The target is a small DUF7660 domain-containing protein, and the site is a patch of helices with adjoining loops.

Target sequence: MQKTLFEIVNEVQDEATFIAFLSALSIDRQAHGDEWQQDSIDSFLEAAVDWGRESVEGLTHYEKPDNPWKRCAQIMYMGKIYE

Starting nanobody (VHH): EVQLVESGGGVVQPGGSLRLSCAASGFSLSDFHMYWYRQAAGIERELIARIGVLGTIEYVDSVKGRFTISRDNSENTMYLQMNSLRAEDTGLYYCAARRFSWTLGRFNDYWGQGTLVTVSS

Backbone model:
Amino acid sequence: MQKTLFEIVNEVQDEATFIAFLSALSIDRQAHGDEWQQDSIDSFLEAAVDWGRESVEGLTHYEKPDNPWKRCAQIMYMGKIYE
Amino acid sequence: EVQLVESGGGVVQPGGSLRLSCAASGFSLSDFHMYWYRQAAGIERELIARIGVLGTIEYVDSVKGRFTISRDNSENTMYLQMNSLRAEDTGLYYCAARRFSWTLGRFNDYWGQGTLVTVSS
């Protein structure tokens, strides 16, 4: 059963799984680019920064992980989908 | 349950003003991106303004300088102040709220029913 990008980001726990997530994100951009909210590297990074700032203390329906690899992966994931 | 209810629509002459309200119940507006959309007859619903969780505000060009979006967290209500109204502003105005669910892996979207704004002589 193929894992979704969302499932892959939630499995990040160390450097190796973070790199695997980056590979999946890159493939997702190529295969599903029309589903991305942002159409440039600049806007992707800005979206990731915006969500990262909003969620520094966690959010009502988001538990900020203690694991920095997972946190970083979540921020990058939000670069795809955050508006 | 989660609800958004718009109010404040009506009939106004060109150049006039209206203030729309979007009252939320069942959730806190401060946790959501909030949006105003409008829909003229025979046209797809269009985004006109948004306010983010941290208060970042964006408008489409056609309303910049005339419309002001704001949020009052103590009243759990978002507003759209519309000044210098024109005939082309006539339409059904909707509010919407959106938040990403890390449990479900998708956005939860909520919509109001709309309030009608008519700008005519």

On the target, the helices present the largely nonpolar Phe6, Trp51, Tyr77, Met78 and Ile81, along with charged Arg53 and Glu54. The loops contribute Leu59 through Tyr62, plus Tyr82 and Glu83. Numbering is sequential along each chain, with no antibody scheme, and every mutation is in the nanobody. All structures and binding effects here come from computation, not from experiment. Each design is built on and compared with the incumbent, the best so far.

Phe100Leu shrinks a CDR3 residue that lies against the target's Phe6, Tyr77, Met78 and Ile81. The result is a poorer predicted binder with no reliable pose. Leucine is still hydrophobic, but probably cannot cover the surface that the ring does.

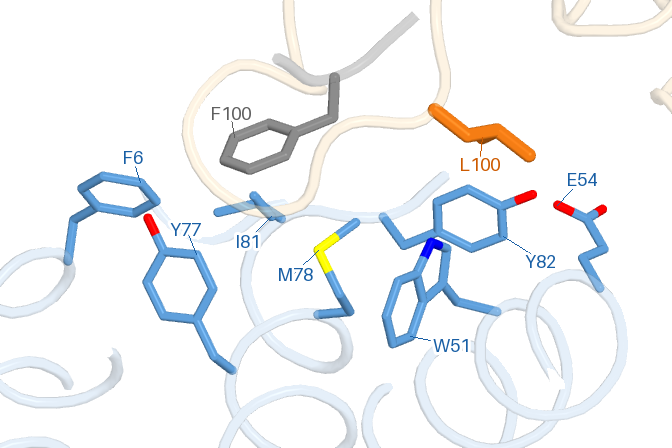
Phe100Leu is laid onto the earlier pose near target Phe6, Tyr77, Met78 and Ile81, with the old side chain gray, the new one orange and target residues blue. Here and below, any dashes link polar atoms that lie close in one sampled model; some don't hold up in repeat predictions, and the text doesn't count them.

Val53Ile adds a carbon to a CDR2 side chain resting on target Glu54. This is a better predicted binder and becomes the incumbent. Isoleucine keeps Glu54 and also reaches target Leu59, and that extra packing plausibly explains the gain. The nanobody's Asp31 now touches Leu59 too, and trades its hydrogen bond with target Thr60 for one to the His61 backbone.

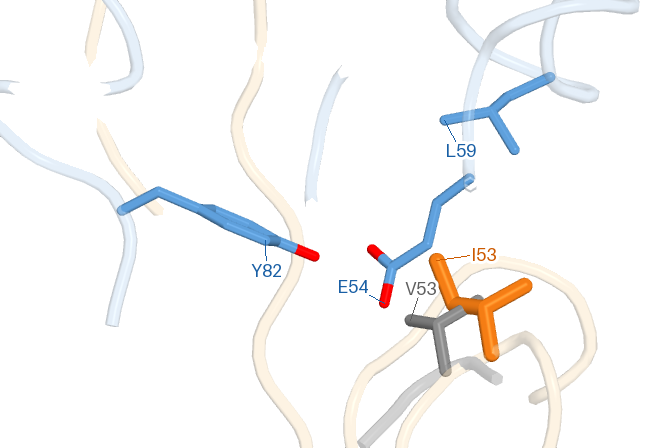
Val53Ile is shown with target Glu54, Leu59 and Tyr82.

Thr103Leu alters a CDR3 residue that only grazes target Phe6. Predicted binding is essentially unchanged, so threonine stays. Leucine engages Phe6 no better, and the salt bridge from nanobody Arg50 to target Glu83 drops out.

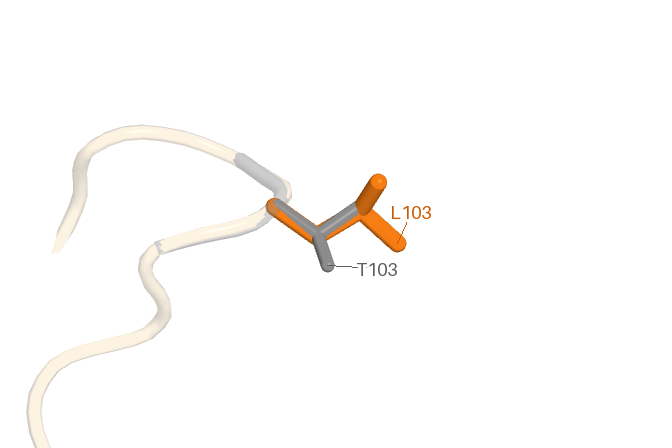
Thr103Leu is shown with no target residue near enough to draw.

Asp31Ala + Phe100Ile + Leu104Ile replaces the aspartate bonded to target His61, the ring on the nonpolar patch, and a leucine that brushes target Phe6. The design is a far poorer predicted binder and cannot be placed with confidence. Losing the hydrogen bonds or the ring could each be responsible.

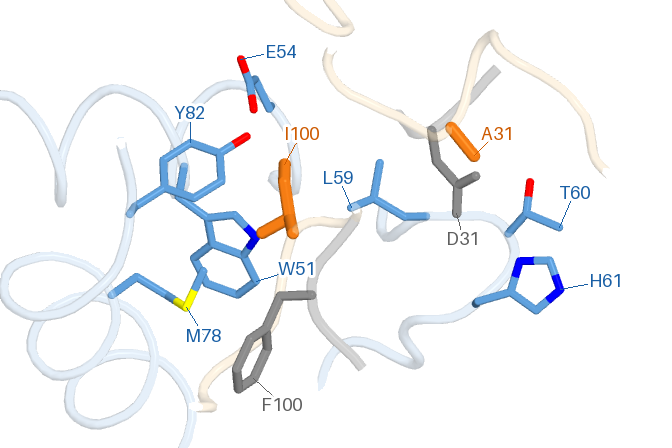
Phe100Ile and Asp31Ala are overlaid on the earlier pose near target Trp51, Leu59, His61 and Met78.

Asp31His + Ile53Gly + Trp102Ser changes both residues touching target Leu59, and a CDR3 tryptophan lodged among target Phe6, Trp51, Tyr62, Gln74, Tyr77 and Met78. Predicted binding is much poorer, with no dependable pose. Serine could hardly fill the indole's space, though the other mutations may share the blame.

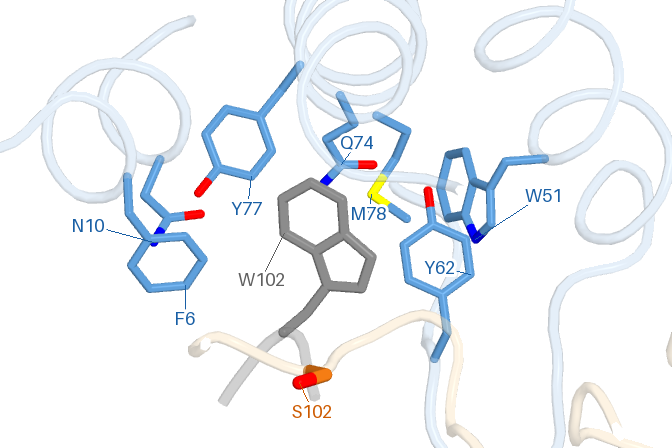
Trp102Ser is laid onto the earlier pose among target Phe6, Trp51, Tyr62 and Tyr77.

Phe100Leu + Phe107Tyr pairs the leucine substitution at the nonpolar patch with a hydroxyl on the CDR3 ring that meets target Ile81 and Tyr82. Together they make a far poorer predicted binder of uncertain pose. Phe100Leu was already unfavorable alone, and the tyrosine evidently does not rescue it.

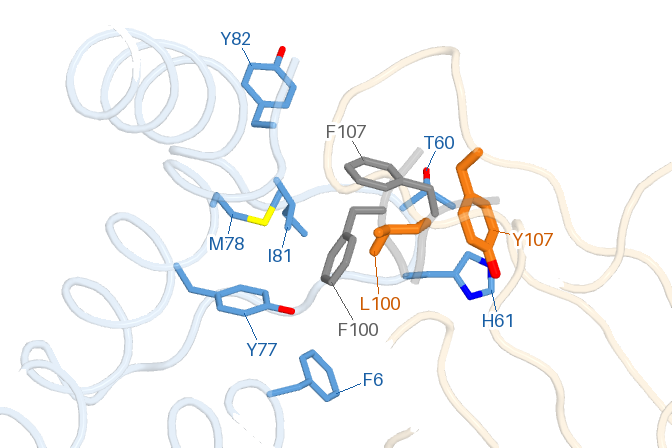
Phe100Leu and Phe107Tyr appear with target Phe6, Met78, Ile81 and Tyr82.

Asp31Asn + Trp102Tyr + Phe107Trp substitutes related side chains at the contacts with the target's His61 loop, Trp51 pocket and Ile81, respectively. This is a much poorer predicted binder, without a trustworthy pose. Aromatic rings may not be interchangeable here, but the lost charge is another candidate.

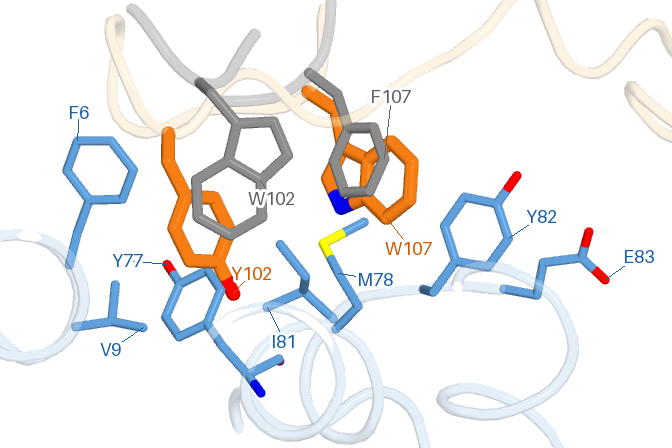
Trp102Tyr and Phe107Trp are superposed on the earlier pose near target Phe6, Tyr77, Ile81 and Tyr82.

Gly52Met + Gly105Ser adds side chains to a CDR2 glycine just touching target Glu54 and a CDR3 glycine skimming target Phe6. A far poorer predicted binder results, and no convincing complex emerges. Either position may lack room or need a backbone conformation that favors glycine.

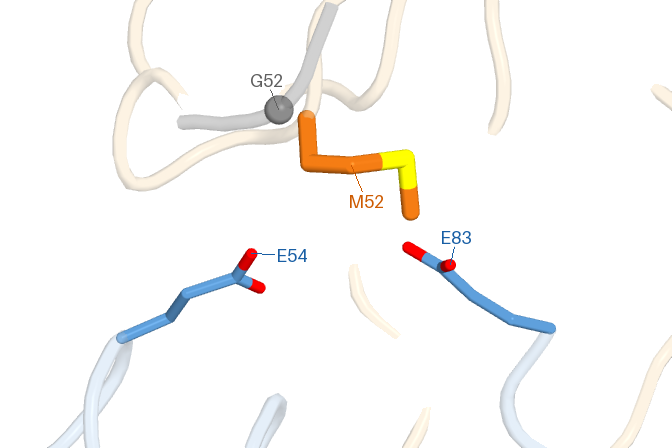
Gly52Met is laid onto the earlier pose beside target Glu54 and Glu83.

Arg50Asn + Gly52Asn + Trp102Tyr changes the CDR2 arginine paired with target Glu83, the glycine by target Glu54, and the pocket tryptophan. Predicted binding is far poorer and the pose is unresolved. Asparagine cannot form the salt bridge and tyrosine is smaller than tryptophan, so there are several plausible causes.

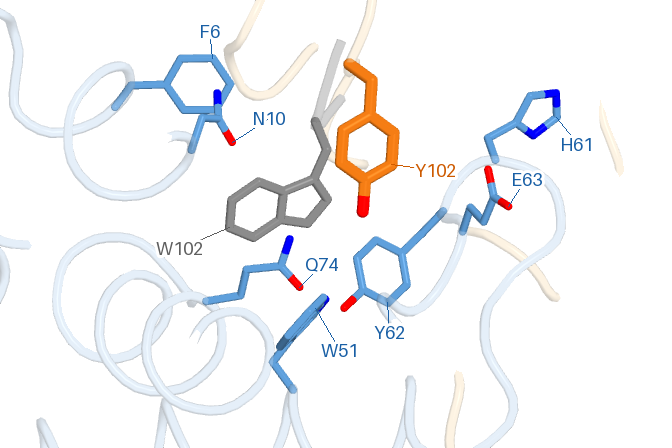
Trp102Tyr is overlaid on the earlier pose near target Phe6, Trp51, Tyr62 and Gln74.

His33Asn replaces a CDR1 histidine that hydrogen-bonds to target Glu54, Tyr82 and Glu83 and leans on the latter two. It comes out about level as a predicted binder, and the incumbent stands. Asparagine retains only the bond to Tyr82, suggesting that the other contacts add little on balance.

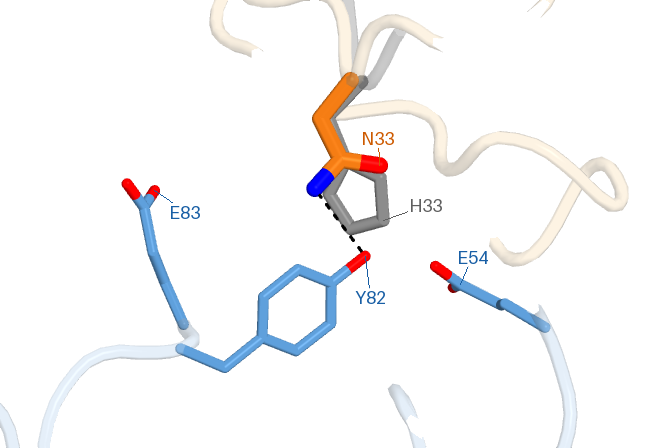
His33Asn is shown with target Glu54, Tyr82 and Glu83.

Arg50Tyr + Arg99Lys + Gly105Ser alters the partner of target Glu83, a CDR3 arginine that touches and hydrogen-bonds to target His61, and the glycine near target Phe6. The combination is a much poorer predicted binder, with no reliable placement. Removing the salt bridge or constraining the loop might account for it.

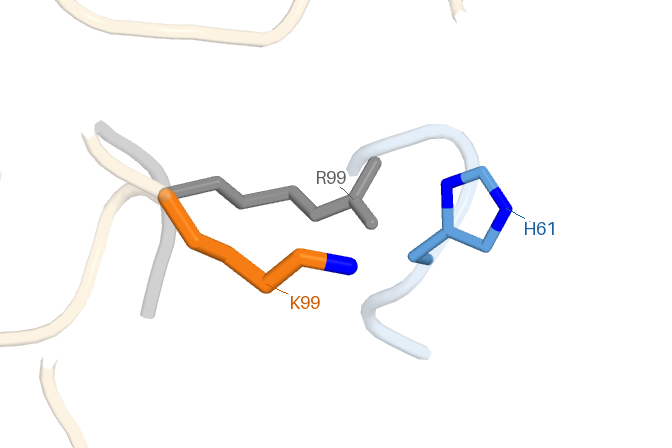
Arg99Lys is laid onto the earlier pose beside target His61.

Gly52Asn + Ile53Tyr + Trp102Phe enlarges two residues next to target Glu54 and trims the ring in the Trp51 pocket. It gives a far poorer predicted binder whose pose is in doubt. Crowding in CDR2 and an underfilled pocket are both reasonable guesses.

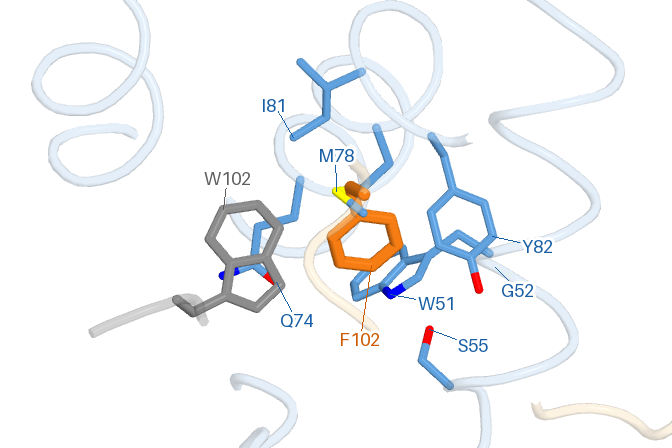
Trp102Phe is superposed on the earlier pose near target Trp51, Gln74 and Met78.

Arg99Ala + Asn108Leu removes the arginine on target His61 and changes a CDR3 asparagine with no persistent target contact. The pair yields a better predicted binder, and both are carried forward. Alanine makes no lasting contact, while Leu108 and the nanobody's Phe32 now lie against His61. Nanobody Asp31 gives up the His61 backbone and regains target Thr60, and Trp102 picks up target Val9. Nonpolar packing may suit the histidine better than arginine did, though neither mutation is tested alone.

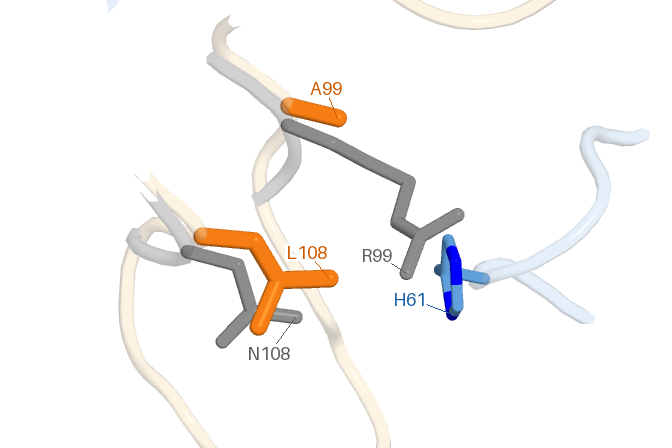
Arg99Ala and Asn108Leu appear with target His61.

Ile53Arg + Leu54Tyr + Gly105Val changes the CDR2 pair covering target Arg53 and Glu54, plus the glycine near target Phe6. This is a far poorer predicted binder, lacking a credible pose. Arginine could in principle pair with Glu54, but all three mutations add bulk that may not fit.

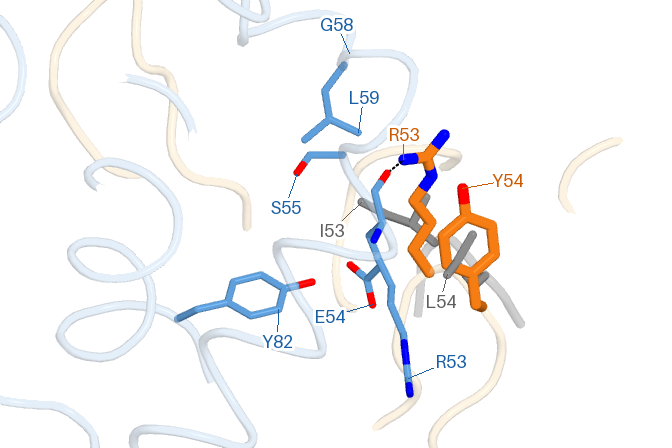
Ile53Arg and Leu54Tyr are shown with target Arg53, Glu54 and Leu59.

Leu29Ile + Phe32Tyr + His33Asn falls within CDR1, where Leu29 has no regular target contact, Phe32 rests on target His61, and His33 engages target Glu54 and Tyr82. Predicted binding is better, and this becomes the incumbent. Ile29 stays out of the interface, Asn33 keeps the bond to Tyr82, and Tyr32 adds a hydrogen bond to His61 while preserving the packing. Nanobody Phe107 loses touch with Tyr82. Since His33Asn was neutral earlier, the new hydroxyl is an attractive explanation, but an indirect effect of Ile29 cannot be excluded.

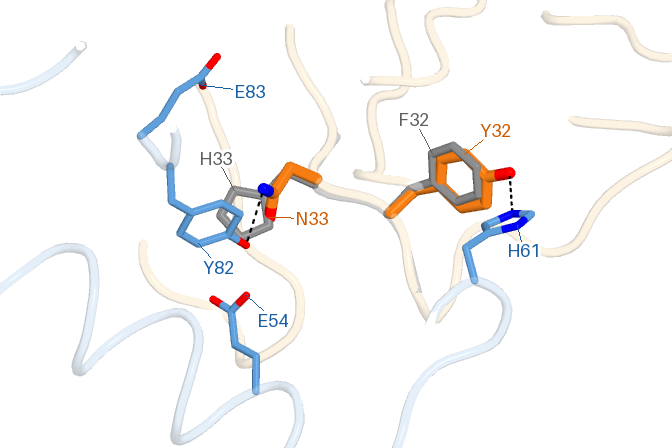
His33Asn and Phe32Tyr appear with target Glu54, His61, Tyr82 and Glu83.

Asn33Tyr + Leu54Glu replaces the asparagine bonded to target Tyr82 and the leucine lying across target Arg53 and Glu54. The outcome is a much poorer predicted binder. Tyrosine touches Tyr82 without the hydrogen bond, and the new glutamate misses Arg53 and sits against the target's Glu54, where like charges probably repel.

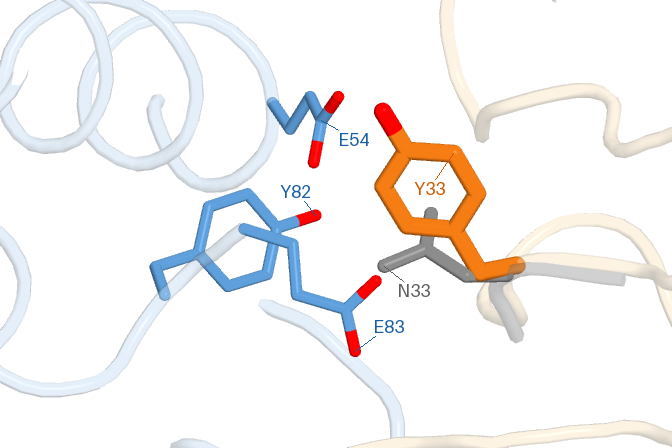
Asn33Tyr is shown with target Glu54, Tyr82 and Glu83.

Leu54Tyr changes only that leucine on target Arg53 and Glu54. It makes a poorer predicted binder. Like glutamate, tyrosine keeps the Glu54 contact and loses Arg53, so leucine may fit the aliphatic stems of these two side chains better.

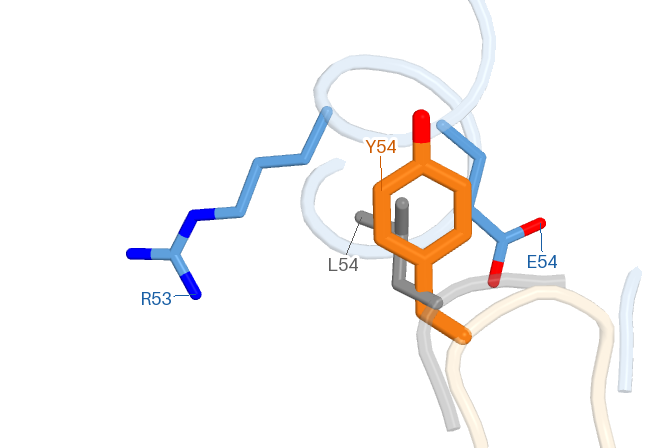
Leu54Tyr appears beside target Arg53 and Glu54.

Phe100Thr puts a small polar residue in place of the ring on target Phe6, Tyr77, Met78 and Ile81. Predicted binding is far poorer, and no secure pose is found. Taken with the leucine result, this suggests that the patch needs both size and hydrophobicity.

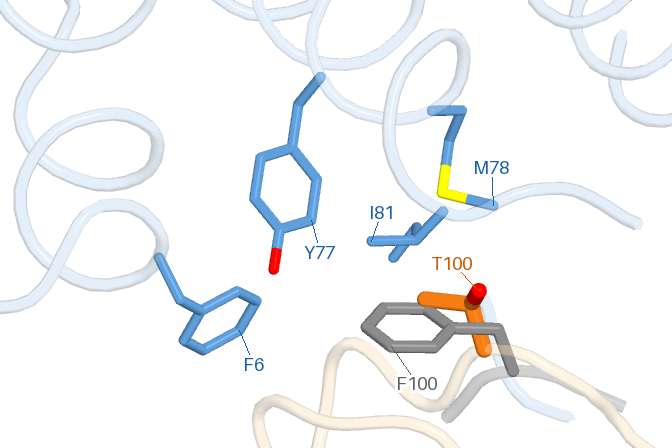
Phe100Thr is laid onto the earlier pose among target Phe6, Tyr77, Met78 and Ile81.

The best design overall carries Leu29Ile + Phe32Tyr + His33Asn + Val53Ile + Arg99Ala + Asn108Leu. It is a far better predicted binder than the start, with a confidently modelled interface.

Its sequence: EVQLVESGGGVVQPGGSLRLSCAASGFSISDYNMYWYRQAAGIERELIARIGILGTIEYVDSVKGRFTISRDNSENTMYLQMNSLRAEDTGLYYCAARAFSWTLGRFLDYWGQGTLVTVSS

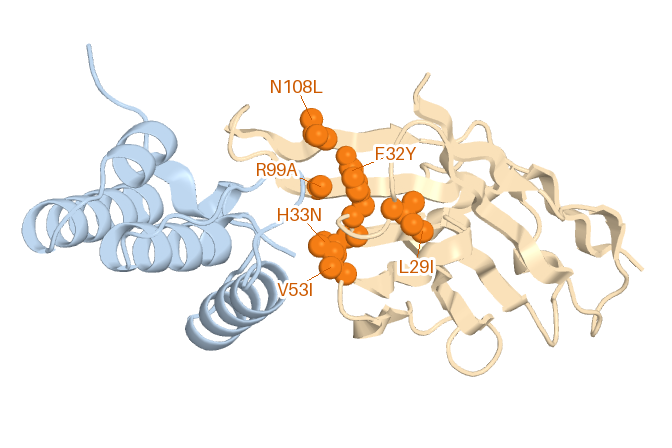
The final complex is shown with the target pale blue, the nanobody pale orange, and side chains that differ from the start as orange spheres.

The predictions favor a binder that sets large aromatics against the target's nonpolar helical surface: Phe100 and Trp102 at the center, with Phe107 alongside on target Ile81. The case for Phe100 rests on single mutations, whereas the other two were only changed in combinations. In CDR2 they favor aliphatic Ile53 and Leu54 over target Glu54 and Arg53, and the best design retains Arg50 opposite target Glu83, although one variant loses that bridge at no net predicted cost. The target's Leu59 to His61 loop appears best served by the binder's Asp31, Tyr32 and Leu108, a mix of hydrogen bonding and packing, with alanine at 99. At binder position 33, either histidine or asparagine supplies the bond to target Tyr82. The changes to avoid in the binder are smaller residues at 100 and tyrosine at 54. On the weaker evidence of combined mutations, the predictions also argue against shrinking Trp102, placing an acid at 54, or adding side chains to Gly52 and Gly105.